Biochemist: The target is a MoaD/ThiS family protein from the Bacteroidota/Chlorobiota group.

Target sequence: MHIRFFGQVADLTGVTDLTVDHVPNTEKLLENILKQFPVLEHCTFKLAVNRQIIDRECNLTPTCEVAFLPPFAGG

Starting minibinder: QSFKEKVEIFLKESYKVFEYLELTPKNIRYLVNYLKGHLSNFSKKEIKLFVKVVKKEPLEGAFFNLIMKAVKQL

Structure prediction before any mutation:
């Protein structure tokens, strides 16, 4: 599955694109991404799966794309 | 010059997110709020200058409309 980082998230990770082994859901994906990029532990971001922002945990397919987007500014 | 360059960088980075997302109602709300959040740090004078820069840039119409929607909601 494919990962994209945007804005300040990409600045912190140092990469814009990453290919990773499939994981079953966004909770497991976040665990793995935080292990690889500990700098993101205190970073706020939004997730999109296949170009659609998600508000809650989501199941992931082997071919999906997950994007880490900058958060809402100001809340 | 420095302000214009910062606006151009901001527009370039914001366009990358705009181009990536499908234009669904949820994603449009995210985009407008993202833009508003950055623009809320601008003074009234800076907003006027920002609008002048945006109107002169060769921006895609849908993206331009989202930017102006965000400005209108400030």
């Amino acid at each position: 599955m494919h990962i994209r980082f945007f804005g300040q998230v990409a600045d912190l990770t140092g990469v814009t694109d990453l290919t990773v082994d499939h994981v079953p859901n966004t909770e497991k994906l976040l665990e793995n991404i935080l292990k690889q990029f500990p700098v993101l532990e205190h970073c706020t971001f939004k997730l999109a799966v296949n170009r659609q922002i998600i508000d809650r945990e989501c199941n992931l397919t082997p071919t999906c794309e997950v994007a880490f987007l900058p958060p809402f500014a100001g809340g | 010059q420095s302000f214009k360059e910062k606006v151009e960088i901001f527009l370039k980075e914001s366009y990358k997110v705009f181009e990536y997302l499908e234009l669904t109602p949820k994603n449009i709300r995210y985009l407008v709020n993202y833009l508003k959040g950055h623009l809320s740090n601008f003074s009234k004078k800076e907003i006027k200058l920002f609008v002048k820069v945006v109107k002169k840039e060769p921006l895609e119409g849908a993206f331009f409309n989202l930017i102006m929607k965000a400005v209108k909601q400030l």

Structural biologist: Every structure and outcome here is computed, with effects on binding judged from modelled interfaces rather than measured.

Biochemist: What does N27Q do in the binder's second helix?

Structural biologist: It ranks worse, so the starting design stays. Asn27 hydrogen-bonds to the target's Gln52 and to the backbone of Arg51 and Ile53. Gln27 only rests against Ile53, and the bond from binder Thr24 to Gln52 goes too. The extra methylene probably pushes the amide out of register.

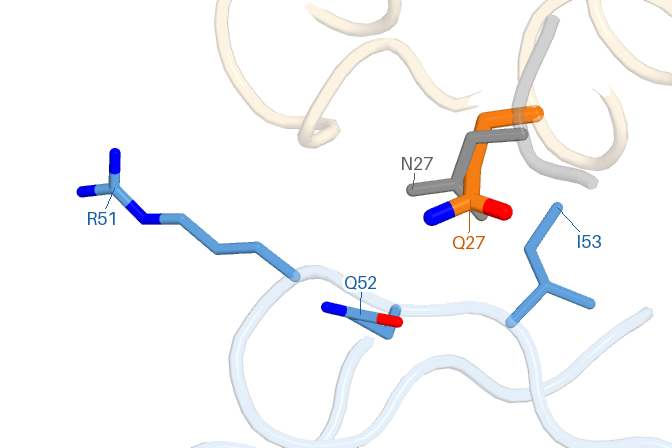
N27Q beside target Arg51, Gln52 and Ile53, with the old side chain gray, the new one orange and target residues blue. The close-ups each come from a single predicted structure, whose polar contacts are dashed; the discussion ignores those that don't recur across predictions.

Biochemist: And E19Q, in the first helix?

Structural biologist: The ranking hardly moves, and the mutation is dropped. Glu19 has no steady target contact and Gln19 only grazes the target's Arg51, so this charge seems to matter little.

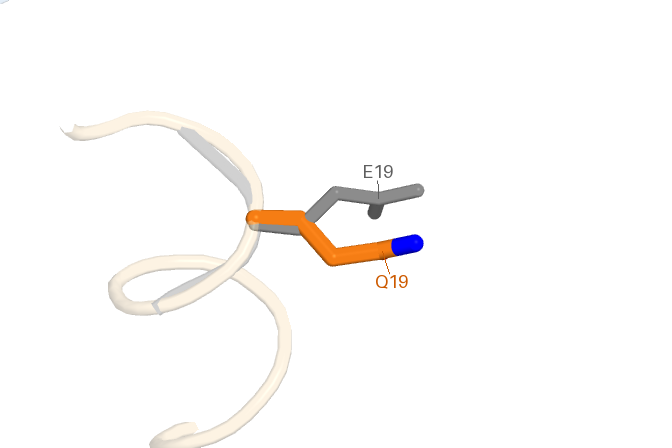
E19Q, with no target residue near enough to draw.

Biochemist: What about reversing a charge in the second helix with K26E?

Structural biologist: Predicted affinity rises, making this the current lead. Lys26 forms a salt bridge with the target's Asp55. Glu26 puts a like charge there instead, but keeps the packing on Ile53 and adds a hydrogen bond to Gln52. That bond may help, though the contacts don't fully explain the gain.

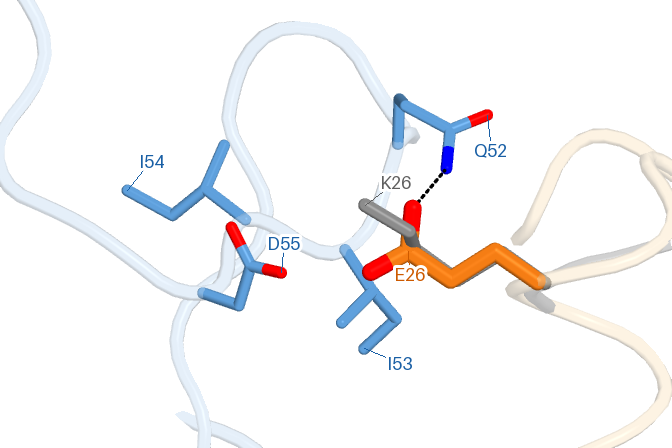
K26E with target Gln52, Ile53 and Asp55.

Biochemist: This round pairs Y20E in the first helix with E22K in the following loop.

Structural biologist: The pair comes out ahead in the prediction, and both join the current lead. Tyr20 lies across the target's Arg4, Phe6, Arg51, Glu65 and Ala67, hydrogen-bonding to Glu65. Glu20 keeps Phe6, Ala67 and a backbone bond to Arg51, and forms a salt bridge with Arg4, despite the nearby Glu65. Lys22 holds Arg51 just as Glu22 does, through packing and a backbone-to-backbone bond. The salt bridge is a plausible cause, but neither mutation is isolated.

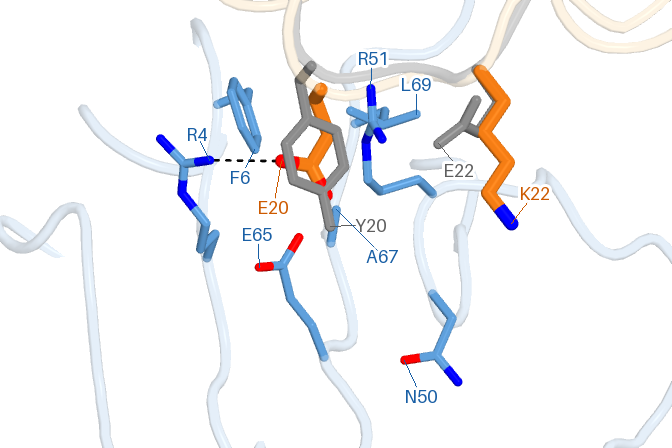
Y20E and E22K with target Arg4, Phe6, Arg51, Glu65 and Ala67.

Biochemist: How does K22Y fare?

Structural biologist: It ranks about level, so Lys22 stays. Tyr22 keeps the same packing and backbone bond with the target's Arg51. A main-chain bond needs no particular side chain, which may explain the tolerance.

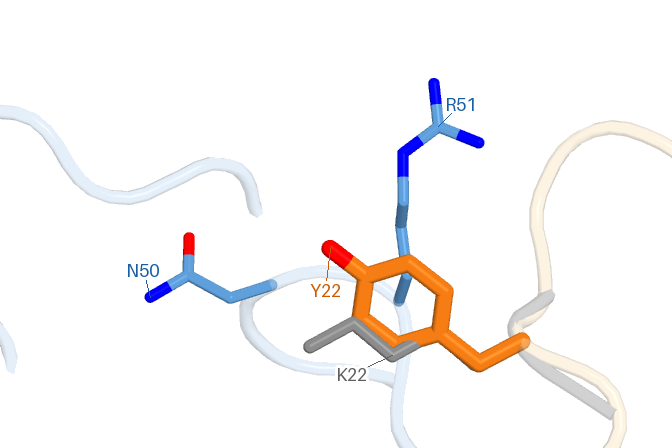
K22Y next to target Asn50 and Arg51.

Biochemist: And E20N?

Structural biologist: The modelled interface deteriorates, and Glu20 is retained. Asn20 still touches the target's Phe6 and keeps the backbone bond to Arg51, but loses the Arg4 salt bridge and the Ala67 contact. A short, neutral amide apparently offers too little here.

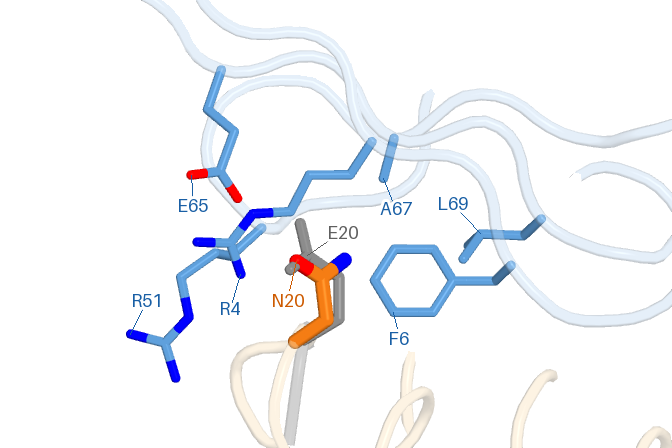
E20N among target Arg4, Phe6, Arg51 and Ala67.

Biochemist: What does E19Q do on the current lead?

Structural biologist: Again the prediction is essentially unchanged, and Glu19 stays. Here it has a backbone hydrogen bond to the target's Arg51, which Gln19 merely brushes, so that bond seems to count for little.

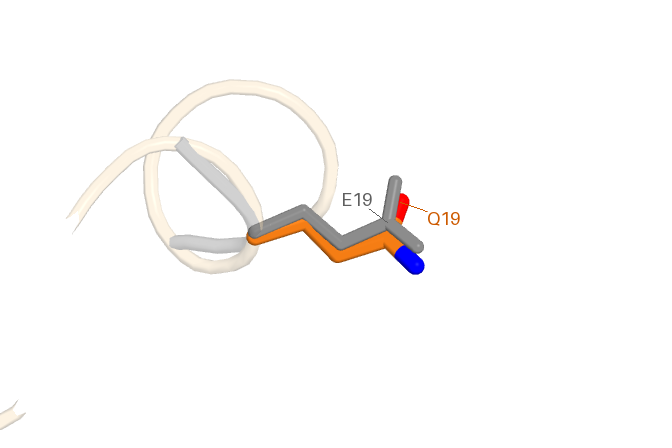
E19Q, with no target residue within drawing range.

Biochemist: What about V17L, in the first helix?

Structural biologist: It is expected to enhance affinity and enters the current lead. Val17 contacts only the target's Phe6, whereas Leu17 also reaches Pro70. The larger side chain probably buries more of this nonpolar patch.

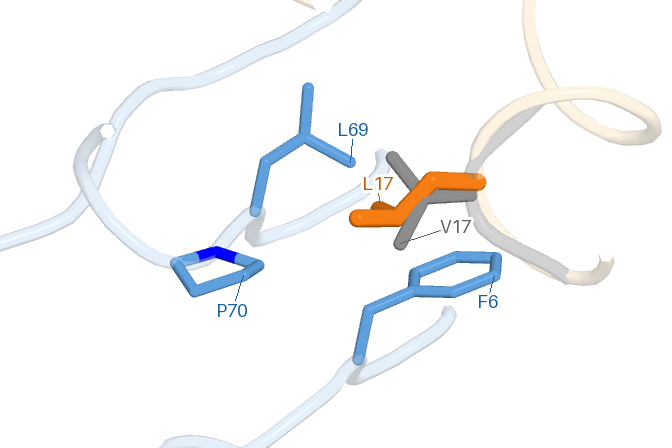
V17L against target Phe6, Leu69 and Pro70.

Biochemist: Suppose E26Q removes the charge at position 26.

Structural biologist: It ranks much the same and is not kept. Gln26 still leans on the target's Ile53, relieves the like-charge pairing with Asp55, and hydrogen-bonds to Gln52 and Asp55. Since it only matches glutamate, the earlier gain may owe more to replacing lysine than to adding negative charge.

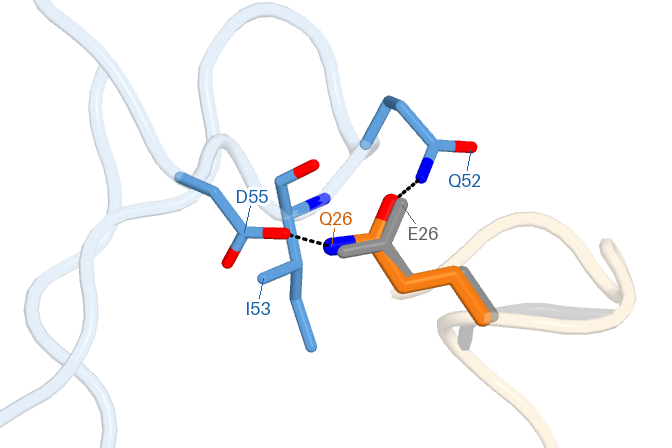
E26Q with target Gln52, Ile53 and Asp55.

Biochemist: Next come E20Q and Y30F together.

Structural biologist: They rank far worse and are discarded. The variant has no reliably predicted pose, so its contacts can't be read. In the current lead, Tyr30 in the second helix lies against the target's Lys46, Ile53, Leu69 and Phe72 and hydrogen-bonds to the Pro70 backbone. Phenylalanine lacks the hydroxyl for that bond, and Gln20 lacks the charge for Arg4, but this round can't apportion blame.

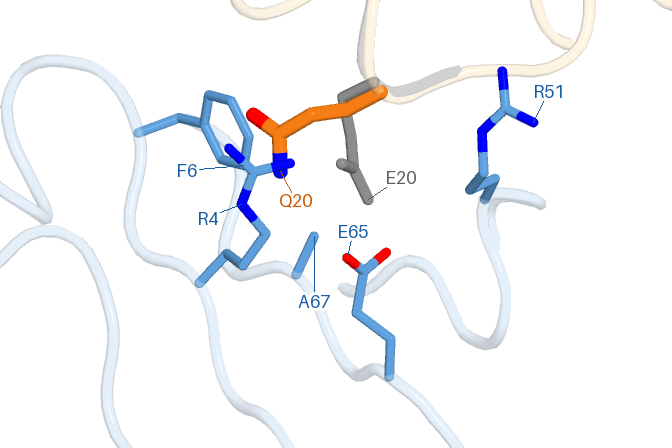
E20Q, with the variant laid onto the earlier design's pose, near target Arg4, Phe6 and Glu65.

Biochemist: And E13M in the first helix with N41H in the second?

Structural biologist: The ranking holds steady, and neither is adopted. Glu13 skims the target's Gly7, while Met13 has no consistent contact. His41 settles against the terminal Gly75, which Asn41 scarcely reaches. Both positions look peripheral.

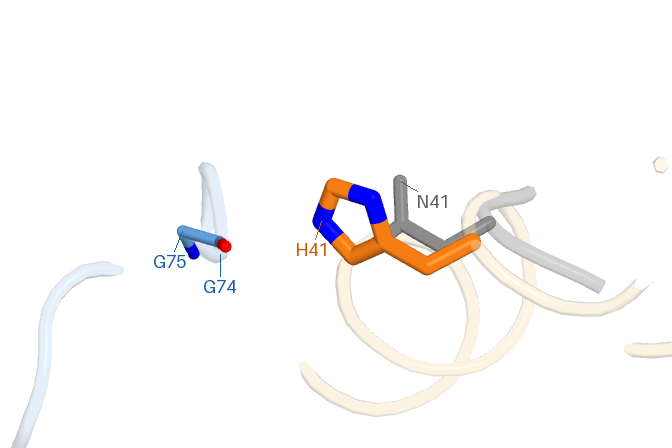
N41H near target Gly74 and Gly75.

Biochemist: What happens with Y30T?

Structural biologist: Predicted affinity falls sharply, so Tyr30 stays. Thr30 retains the target's Lys46 and Ile53 but loses Leu69, Phe72 and the bond to the Pro70 backbone. It seems too short to span the surface that the ring and its hydroxyl cover.

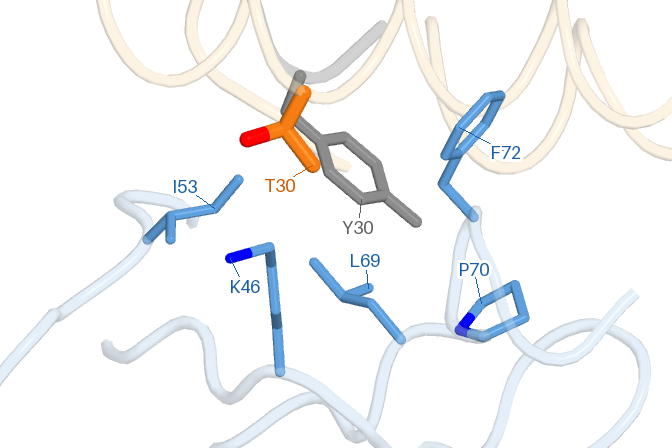
Y30T with target Lys46, Ile53, Leu69, Pro70 and Phe72.

Biochemist: How about an aromatic ring through E20F?

Structural biologist: It comes out even, and the current lead stands. Phe20 gives up the salt bridge and backbone bond but covers the target's Arg4, Phe6, Arg51, Glu65 and Ala67, much like the original tyrosine. Binder Lys16 loses its contact with target Phe6. Broad packing can apparently substitute for charge pairing.

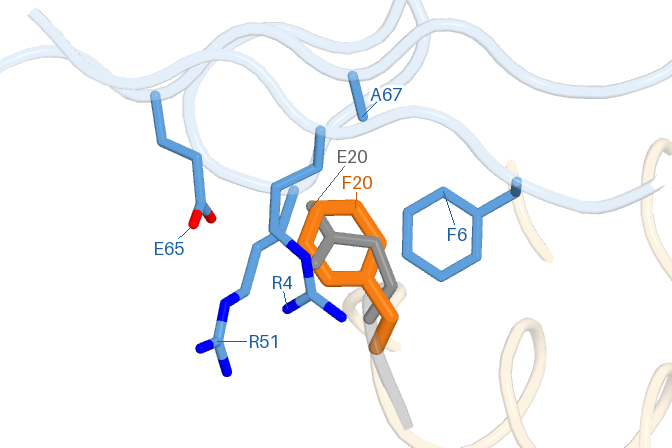
E20F across target Arg4, Phe6, Arg51, Glu65 and Ala67.

Biochemist: What of L17I with N33L, the latter in the second helix?

Structural biologist: There is no real change in rank, so neither is carried forward. Ile17 reaches the target's Phe6 and Pro70 as leucine does, and Leu33 sits on Phe72 as asparagine does. The preserved contacts fit the tie.

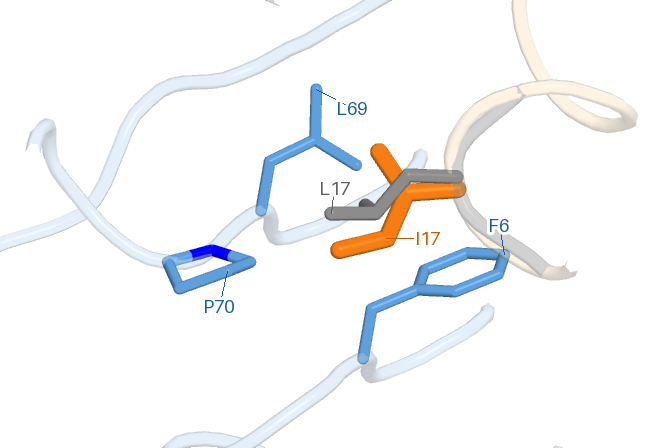
L17I beside target Phe6, Leu69 and Pro70.

Biochemist: And E19S?

Structural biologist: It falls behind in the prediction and is set aside. Ser19 makes a backbone hydrogen bond to the target's Arg51, which Glu19 only grazes in this comparison, so the contacts don't explain the loss. Serine may support the helix less well than glutamate or glutamine.

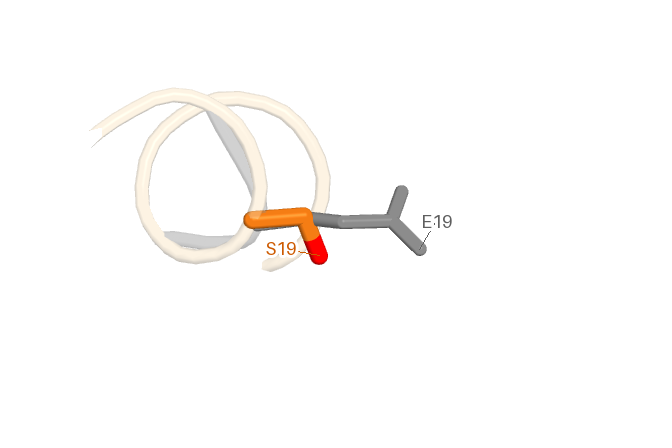
E19S, with no target residue close enough to show.

Biochemist: This round combines L17H and N33V.

Structural biologist: The pair ranks far worse and is rejected, with no dependable pose to inspect. Polar histidine may suit the target's Phe6 and Pro70 poorly, and beta-branched valine may weaken the helix facing Phe72. Either or both could be responsible.

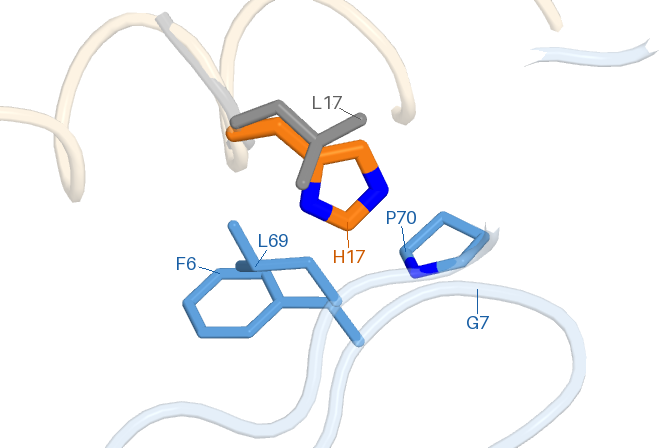
L17H, with the variant laid onto the earlier design's pose, near target Phe6, Gly7 and Pro70.

Biochemist: What does E20Q do alone?

Structural biologist: It is expected to reduce affinity greatly, so Glu20 remains. Gln20 keeps the target's Phe6 but loses Arg4, Ala67 and Arg51, bonding instead to the Gly7 backbone. Like asparagine, it has neither charge nor a ring, which probably leaves it poorly anchored. This mutation could account for the earlier loss with Y30F, whose own effect stays unknown.

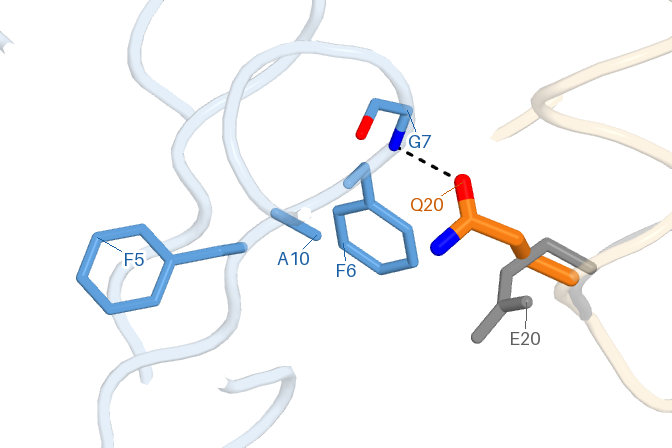
E20Q, with the old binder laid onto the new pose, near target Phe5, Phe6, Gly7 and Ala10.

Biochemist: And T24L, in the loop between those helices?

Structural biologist: The modelled interface deteriorates severely, and Thr24 is kept. Threonine touches and hydrogen-bonds to the target's Gln52, while the leucine variant yields no trustworthy pose. Losing the hydroxyl is a likely cause, and the added bulk may also disturb the loop.

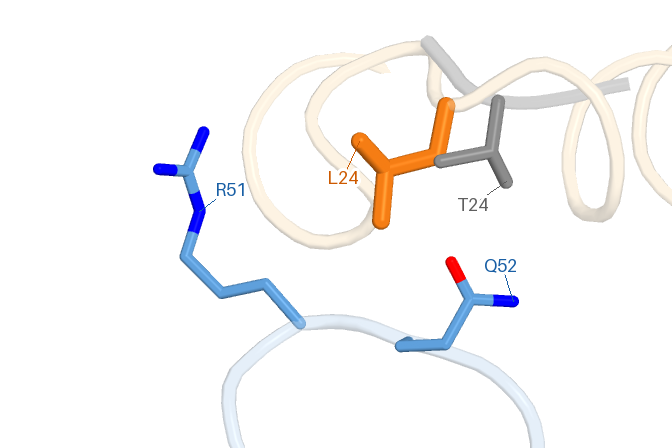
T24L, with the variant laid onto the earlier design's pose, beside target Arg51 and Gln52.

Biochemist: Which design is best overall?

Structural biologist: The one carrying V17L, Y20E, E22K and K26E. It ranks far better than the start, and its interface is predicted with confidence.

Final sequence: QSFKEKVEIFLKESYKLFEELKLTPENIRYLVNYLKGHLSNFSKKEIKLFVKVVKKEPLEGAFFNLIMKAVKQL

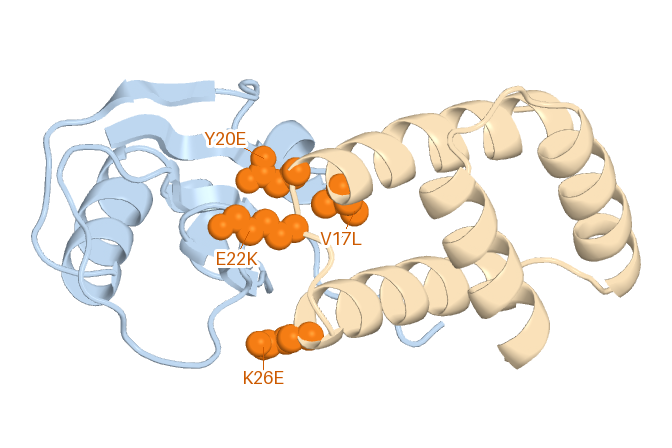
The final complex, with the target pale blue, the binder pale orange and side chains that differ from the start as orange spheres.

Biochemist: So what does this target want from a binder?

Structural biologist: The predictions favor a sizeable aliphatic side chain at binder position 17, against the target's Phe6 and Pro70, and tyrosine at 30, spanning Lys46, Ile53, Leu69 and Phe72. Position 20 does best with glutamate pairing with Arg4, or phenylalanine covering that patch. The target's stretch from Arg51 to Ile53 suits short polar partners, Thr24 and Asn27, plus a backbone bond from position 22, where the side chain matters less. At 26, glutamate or glutamine is preferred to lysine. Binder Leu21 and Tyr34 add nonpolar packing but are never varied.

The predictions argue against neutral amides at 20, a small residue such as threonine at 30, glutamine at 27, leucine at 24, serine at 19, and histidine at 17 combined with valine at 33.